Nanobody variants against the Mudcatvirus tail assembly chaperone

The target was the Mudcatvirus tail assembly chaperone: MFKTMRYIKAGIKESWRKERETYPATYKQMDQVKDLIGTMGKVVPLIVISQVKRPSEKMMNRIDSLINHGNQIIEDMDALEPEYKIEREAARIRTEELKAERRARKGK

The starting nanobody, numbered sequentially along its chain, was: QLQLVESGGGLVQAGGSMRLSCAASGSIFFYLMGWHRQAPGKQRELVAAILLAITYYDDSVKGRFTISRDNTKNTVYLQMNSLKVEDTAVYYCARLRYSNNKVDYWGQGTQVTVSS

This is the structural model for those sequences.
Amino acid sequence: MFKTMRYIKAGIKESWRKERETYPATYKQMDQVKDLIGTMGKVVPLIVISQVKRPSEKMMNRIDSLINHGNQIIEDMDALEPEYKIEREAARIRTEELKAERRARKGK
Amino acid sequence: QLQLVESGGGLVQAGGSMRLSCAASGSIFFYLMGWHRQAPGKQRELVAAILLAITYYDDSVKGRFTISRDNTKNTVYLQMNSLKVEDTAVYYCARLRYSNNKVDYWGQGTQVTVSS
């Protein structure tokens, strides 16, 4: 039982690794979205706090740094978008090929 | 290089309303945007600011002015209600830093004149 579960988990992890190698722009953008959400989660509370009490110079600089970081992520995502679109089309085509192969096998 | 173009200013009677628009030449989604105003002989002062959905207002305009944004049009708005003669100024759109000494980009300004 435990060896079978470890084999299944290892096969799932290896499948995810091969997917990342096949579609590097897709997974890069997924990571960029996670980083952007994390950046928003850091900056929004600081801005809310700064509306209640006067922020220090250090807090103001931290807010500016987080804003700049988030905007750098957005720029990088925009630059990667052409490669991302190519990968999504290739993935769509591959899925249709696999469906066609299954239909051909079934007809025999 | 970001360009900011204000519109919507003009002459209005005291107690009236006016909406200012600020069209940006690029994305403003994750930037601190704001409106400043400058009355004759006075220093330019921050009136309102917005980042995402979080807003700030100067005490002199709270309850009367509303800042908002439309990210699909890259546009920031200032809705000004219950206008007073004291609101007469040139209104400037800006992209701001949180540090007290920096505005990254200014618009050209639009005149608002409130007559009694």

All structures and binding effects here were computed, and none was measured.

The first candidate changed phenylalanine 30 to serine, leucine 51 to isoleucine and tyrosine 98 to leucine. Phe30 had covered target Thr39, Met40, Val43, Ile67, Gly70 and Asn71. Leu51 had touched target Ile47 and Ile67, and Tyr98 target Ile47, Met60 and Ile63. The mutations were predicted to destabilize the complex relative to the starting design, which remained the reference. No reliable pose emerged, perhaps because two rings had left largely hydrophobic patches.

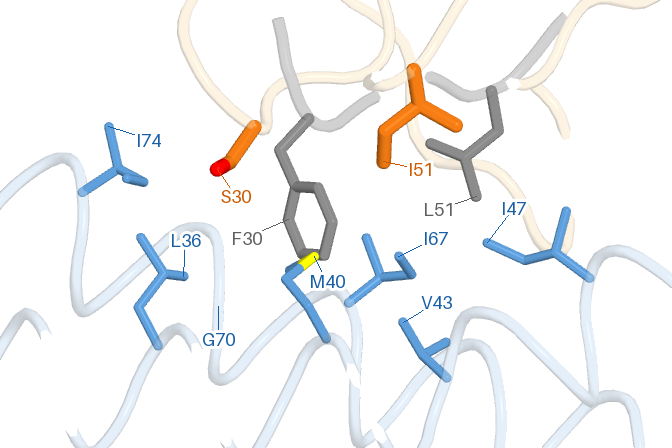
Phenylalanine 30 to serine and leucine 51 to isoleucine, with old side chains gray, new ones orange, and target residues including Met40, Ile47 and Ile67 blue. Here and below, any dashes link polar atoms that lie close in one sampled model; the description keeps to bonds found in a majority of the models.

Next came phenylalanine 29 to tryptophan in CDR1, against target Met40, and tyrosine 98 to valine in CDR3, where the tyrosine had hydrogen-bonded to target Ser50. The pair was predicted to destabilize the complex and could not be placed confidently. Valine was probably too short to replace the ring.

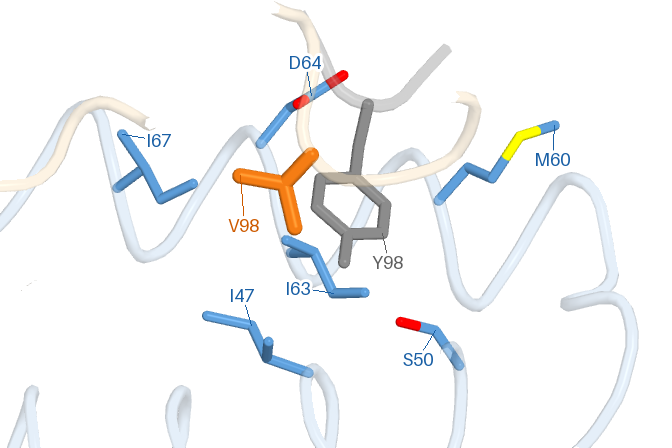
Tyrosine 98 to valine among target Ile47, Ser50, Met60 and Ile63.

The third candidate combined leucine 51 to phenylalanine, arginine 97 to lysine and tyrosine 98 to arginine. Leu51 and Tyr98 had shared target Ile47, while Arg97 had grazed target Asp64. Destabilization was predicted, with no dependable pose. A charge at 98 plausibly suited its hydrophobic surroundings poorly.

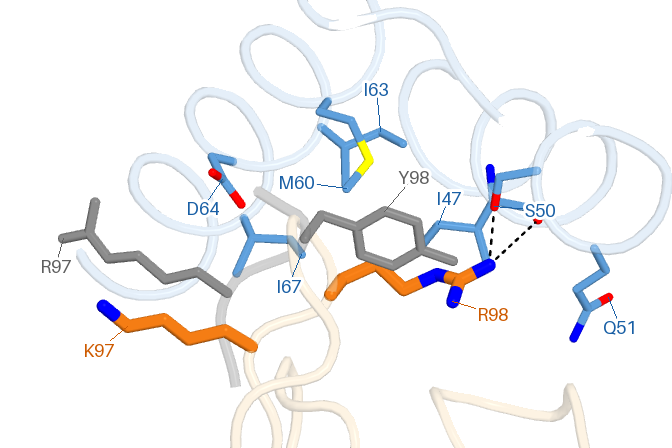
Tyrosine 98 to arginine and arginine 97 to lysine near target Met60 and Asp64.

In CDR2, leucine 52 to lysine, isoleucine 54 to valine and threonine 55 to leucine came together. Leu52 had brushed target Val44, Ile54 had rested on target Val44 and Ile47, and Thr55 had made a backbone hydrogen bond with target Gln51. These were predicted to destabilize the complex. The pose was uncertain, so lost hydrophobic cover over target Val44 was only a possible cause.

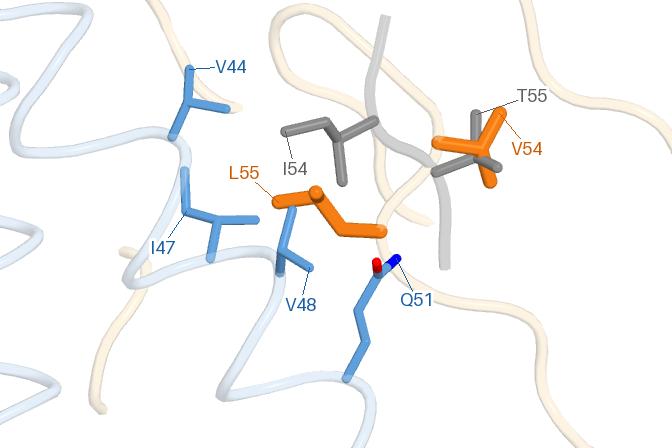
Isoleucine 54 to valine and threonine 55 to leucine, overlaid on the reference pose beside target Val44 and Gln51.

Another candidate carried tyrosine 31 to serine, threonine 55 to histidine and arginine 97 to asparagine, at positions that had met target Asn71, Gln51 and, faintly, Asp64. The prediction was a destabilized complex, with no trustworthy contacts to explain it.

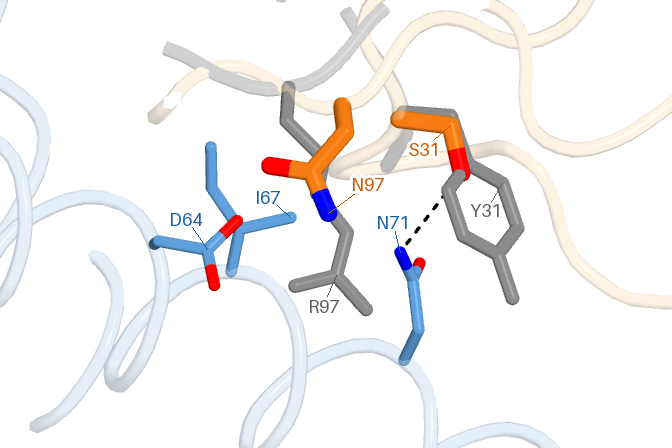
Tyrosine 31 to serine and arginine 97 to asparagine near target Asp64 and Asn71.

Phenylalanine 30 to tyrosine and tyrosine 31 to phenylalanine were tried with tyrosine 56 to glutamate. Both CDR1 rings had touched target Asn71, whereas Tyr56 had no steady partner. The set was predicted to destabilize the complex and gave no clear pose. A hydroxyl at 30 may have fitted badly in a mostly nonpolar site.

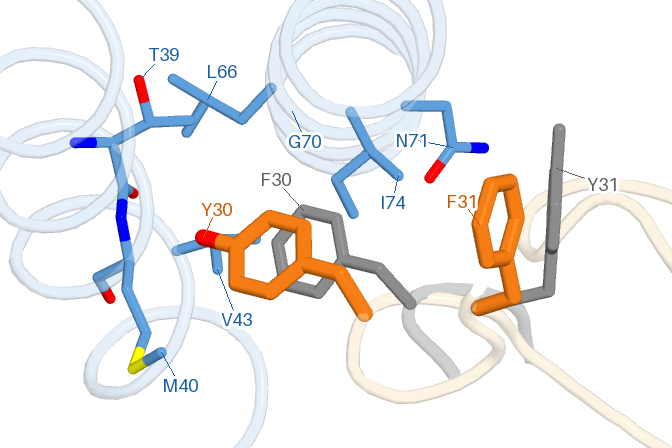
Phenylalanine 30 to tyrosine and tyrosine 31 to phenylalanine beside target Met40 and Asn71.

The seventh candidate paired leucine 51 to isoleucine with tyrosine 98 to phenylalanine. Both old residues had leaned on target Ile47, and Tyr98 had hydrogen-bonded to target Ser50. The pair was predicted to stabilize the complex greatly and was carried into the new reference. Ile51 kept leucine's partners. Phe98 lost the Ser50 bond but retained its packing and its backbone bond to target Asp64, and added target Ile67. Binder Ile54 also reached target Gln51. The site probably preferred a wholly nonpolar ring, though neither mutation was tested alone.

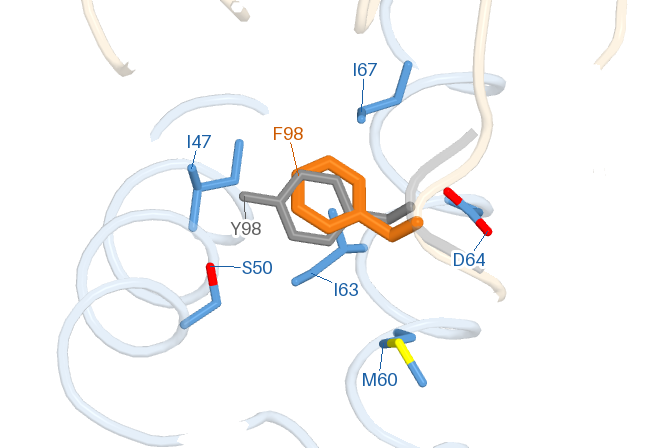
Tyrosine 98 to phenylalanine among target Ile47, Ser50, Met60, Ile63 and Ile67.

Onto that reference went phenylalanine 30 to leucine, tyrosine 31 to glutamine and tyrosine 56 to asparagine. Phe30 had contacted target Met40, Val43, Gly70, Asn71 and Ile74, Tyr31 had lain against Asn71, and Tyr56 still lacked a partner. Predicted to stabilize the complex, this candidate became the reference. Leu30 kept target Met40, Gly70 and a backbone bond to Asn71, which Gln31 only skimmed. Asn56 hydrogen-bonded to target Gln51 as Thr55 let go. Binder Arg95 gained a hydrogen bond to target Asn68, and Phe29 regained target Met40. The new polar pairings may have outweighed the lost aromatic packing.

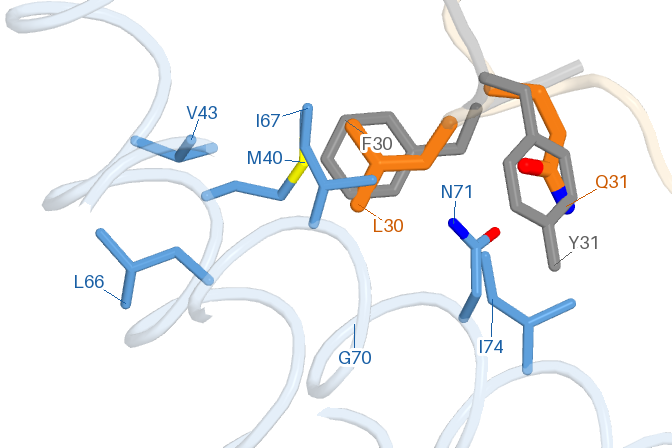
Phenylalanine 30 to leucine and tyrosine 31 to glutamine beside target Met40, Gly70 and Asn71.

Then came phenylalanine 29 to isoleucine, glutamine 31 to tyrosine and isoleucine 51 to leucine. Phe29 had touched target Met40, Gln31 had grazed target Asn71, and Ile51 had bridged target Ile47 and Ile67. Strong destabilization was predicted. Tyr31 and Leu30 gained packing, but Ile29 merely brushed target Ile74. The hydrogen bonds from binder Asn56 and Arg95 vanished, as did Arg97's contact with target Asp64, losses the added packing apparently could not repay.

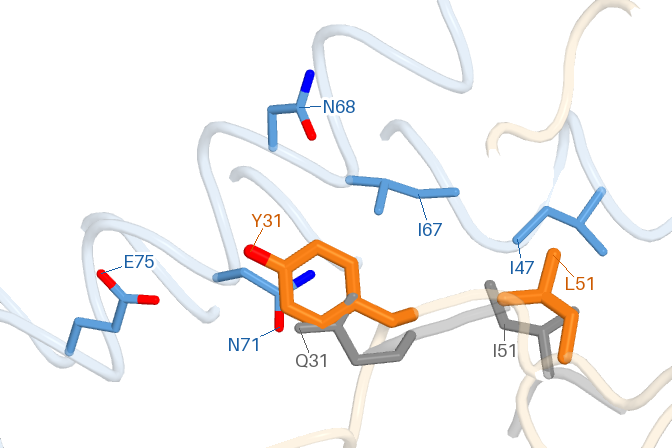
Isoleucine 51 to leucine and glutamine 31 to tyrosine near target Ile47, Ile67 and Asn71.

The tenth candidate changed serine 27 to aspartate, phenylalanine 98 to tryptophan and serine 99 to methionine. Ser27 had skirted target Ile74 and Asp78, Phe98 had occupied the hydrophobic patch, and Ser99 had hydrogen-bonded to target Asn61 and, by a backbone bond, Asp64. These were predicted to destabilize the complex sharply, and no credible pose remained. Charge repulsion at 27, crowding at 98 and the missing hydroxyl at 99 were all plausible causes.

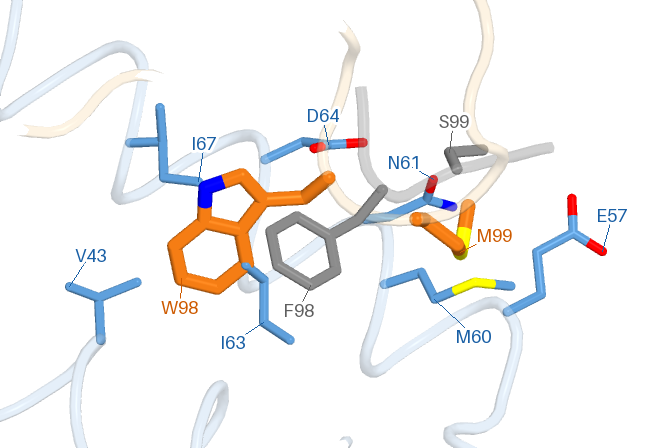
Phenylalanine 98 to tryptophan and serine 99 to methionine, overlaid on the reference pose near target Met60, Asn61 and Asp64.

Leucine 30 to phenylalanine and glutamine 31 to tyrosine, both beside target Asn71, were combined with serine 99 to aspartate, where serine had bonded to target Asn61 and Asp64. The complex was predicted to be greatly destabilized, with its geometry unresolved. Asp99 may have repelled target Asp64.

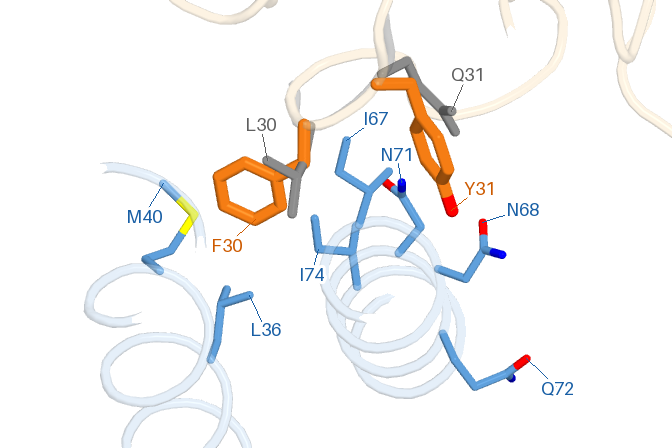
Leucine 30 to phenylalanine and glutamine 31 to tyrosine, overlaid on the reference pose by target Met40 and Asn71.

Leucine 30 to glutamine and phenylalanine 98 to tryptophan followed. Leu30 had rested on target Met40 and Gly70, and Phe98 on target Ile47, Met60, Ile63 and Ile67. A large destabilization was predicted, without a reliable pose. Glutamine may have been too polar, or tryptophan too bulky.

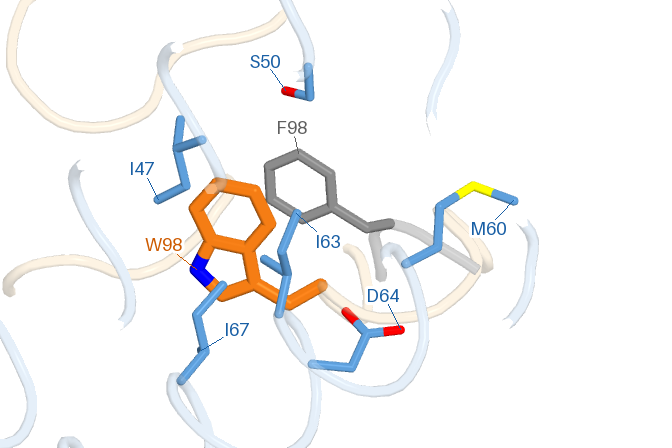
Phenylalanine 98 to tryptophan, overlaid on the reference pose among target Ile47, Met60 and Ile63.

The next candidate took phenylalanine 29 to glycine, leucine 30 to valine and asparagine 56 to aspartate. The first two had covered target Met40, and Asn56 had bonded to target Gln51. It was predicted to destabilize the complex severely and could not be positioned with confidence. The shorter CDR1 residues likely left Met40 uncovered.

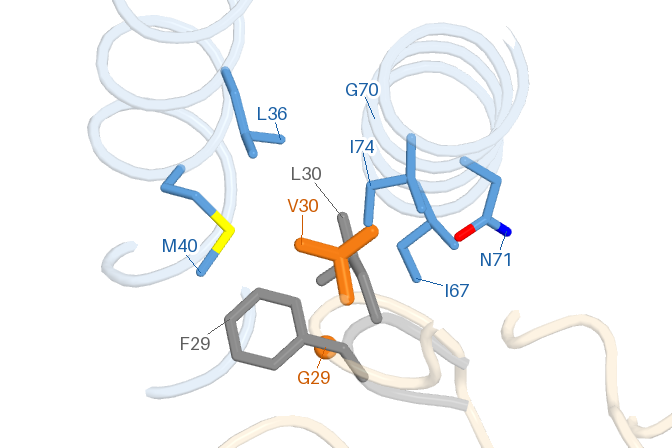
Leucine 30 to valine and phenylalanine 29 to glycine near target Met40 and Gly70.

Arginine 95 to serine and phenylalanine 98 to leucine altered the partner of target Asn68 and the ring against target Met60 and Ile63. Together they were predicted to destabilize the complex heavily, leaving no convincing pose. Serine probably could not reach Asn68, and leucine may have underfilled the ring's site.

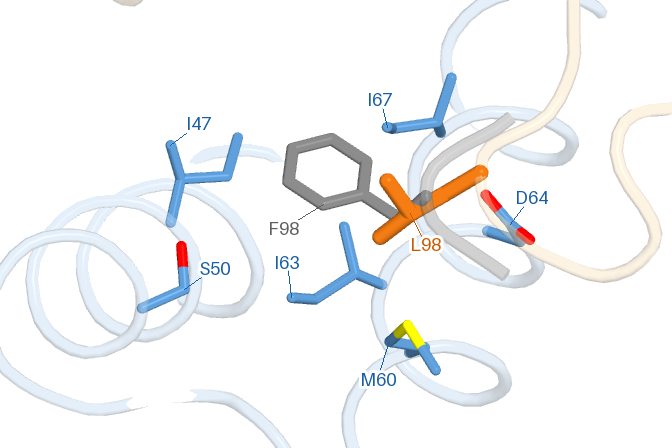
Phenylalanine 98 to leucine among target Ile47, Met60 and Ile63.

Another candidate joined phenylalanine 29 to isoleucine, leucine 30 to phenylalanine and glutamine 31 to tyrosine, in the stretch that had met target Met40, Gly70 and Asn71. The prediction was strong destabilization. Ile29 and Phe30 reached target Ile74, and Tyr31 lay on target Ile67 and Asn71, but position 29 left Met40 and binder Arg95 lost target Asn68. Both losses had also accompanied Ile29 and Tyr31 earlier, suggesting that one or both residues shifted the fit.

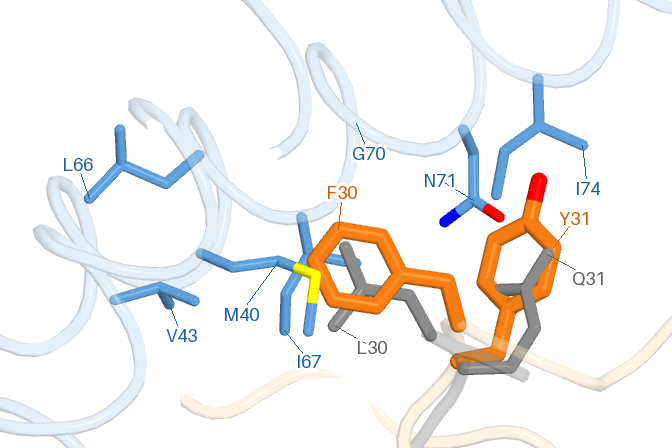
Leucine 30 to phenylalanine and glutamine 31 to tyrosine beside target Met40, Asn71 and Ile74.

Glutamine 31 to lysine, leucine 32 to tyrosine and isoleucine 51 to leucine came next. Gln31 had grazed target Asn71, Leu32 had no steady contact, and Ile51 had touched target Ile47 and Ile67. Predicted stability was essentially unchanged, so the reference stayed. Lys31 lay against Asn71 and hydrogen-bonded to it, Tyr32 found no partner, Leu51 kept only Ile47, and binder Ser99 lost target Asn61. Gains and losses may have cancelled.

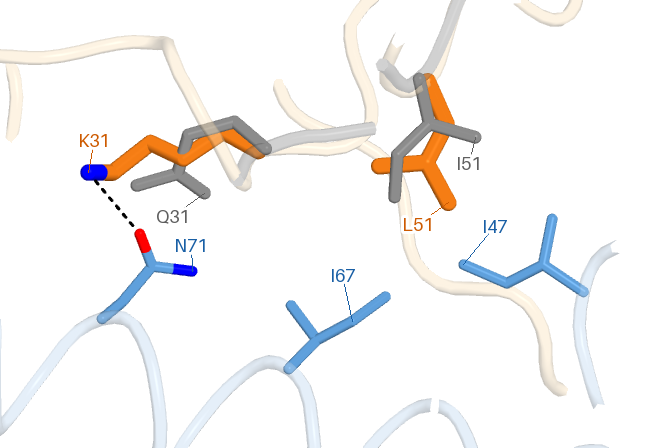
Isoleucine 51 to leucine and glutamine 31 to lysine near target Ile47, Ile67 and Asn71.

The best design overall was the eighth candidate: QLQLVESGGGLVQAGGSMRLSCAASGSIFLQLMGWHRQAPGKQRELVAAIILAITNYDDSVKGRFTISRDNTKNTVYLQMNSLKVEDTAVYYCARLRFSNNKVDYWGQGTQVTVSS

With Leu30, Gln31, Ile51, Asn56 and Phe98, it was predicted to form a far more stable complex than the starting design, though the modelled interface carried only moderate confidence.

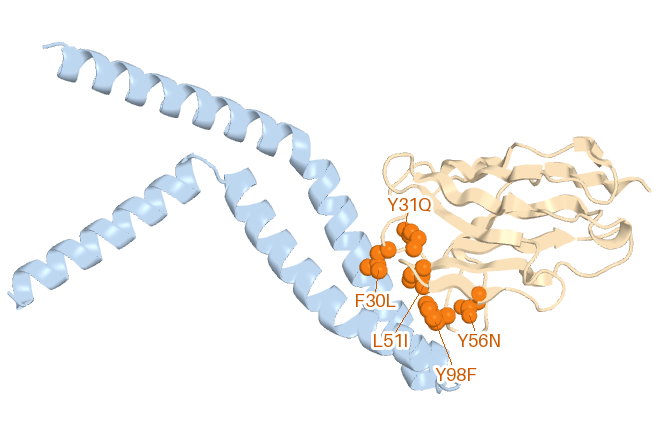
The whole final complex, with the target pale blue, the binder pale orange and side chains that differ from the start as orange spheres.

The predictions favored closely sized hydrophobic side chains against this helical surface: phenylalanine at binder position 98 on target Ile47, Met60, Ile63 and Ile67, isoleucine or possibly leucine at 51, and binder Phe29, Leu30 and Leu52 around target Met40. They also favored a polar rim, with binder Asn56, Arg95 and Ser99 bonding to target Gln51, Asn68 and Asn61 respectively, alongside backbone bonds to target Asp64 and Asn71. Because mutations always came in groups, the things to avoid were inferences: aliphatic, charged or oversized residues at binder 98, small or polar ones at 30, loss of the ring at 29, and extra CDR1 packing gained at the expense of the rim's hydrogen bonds.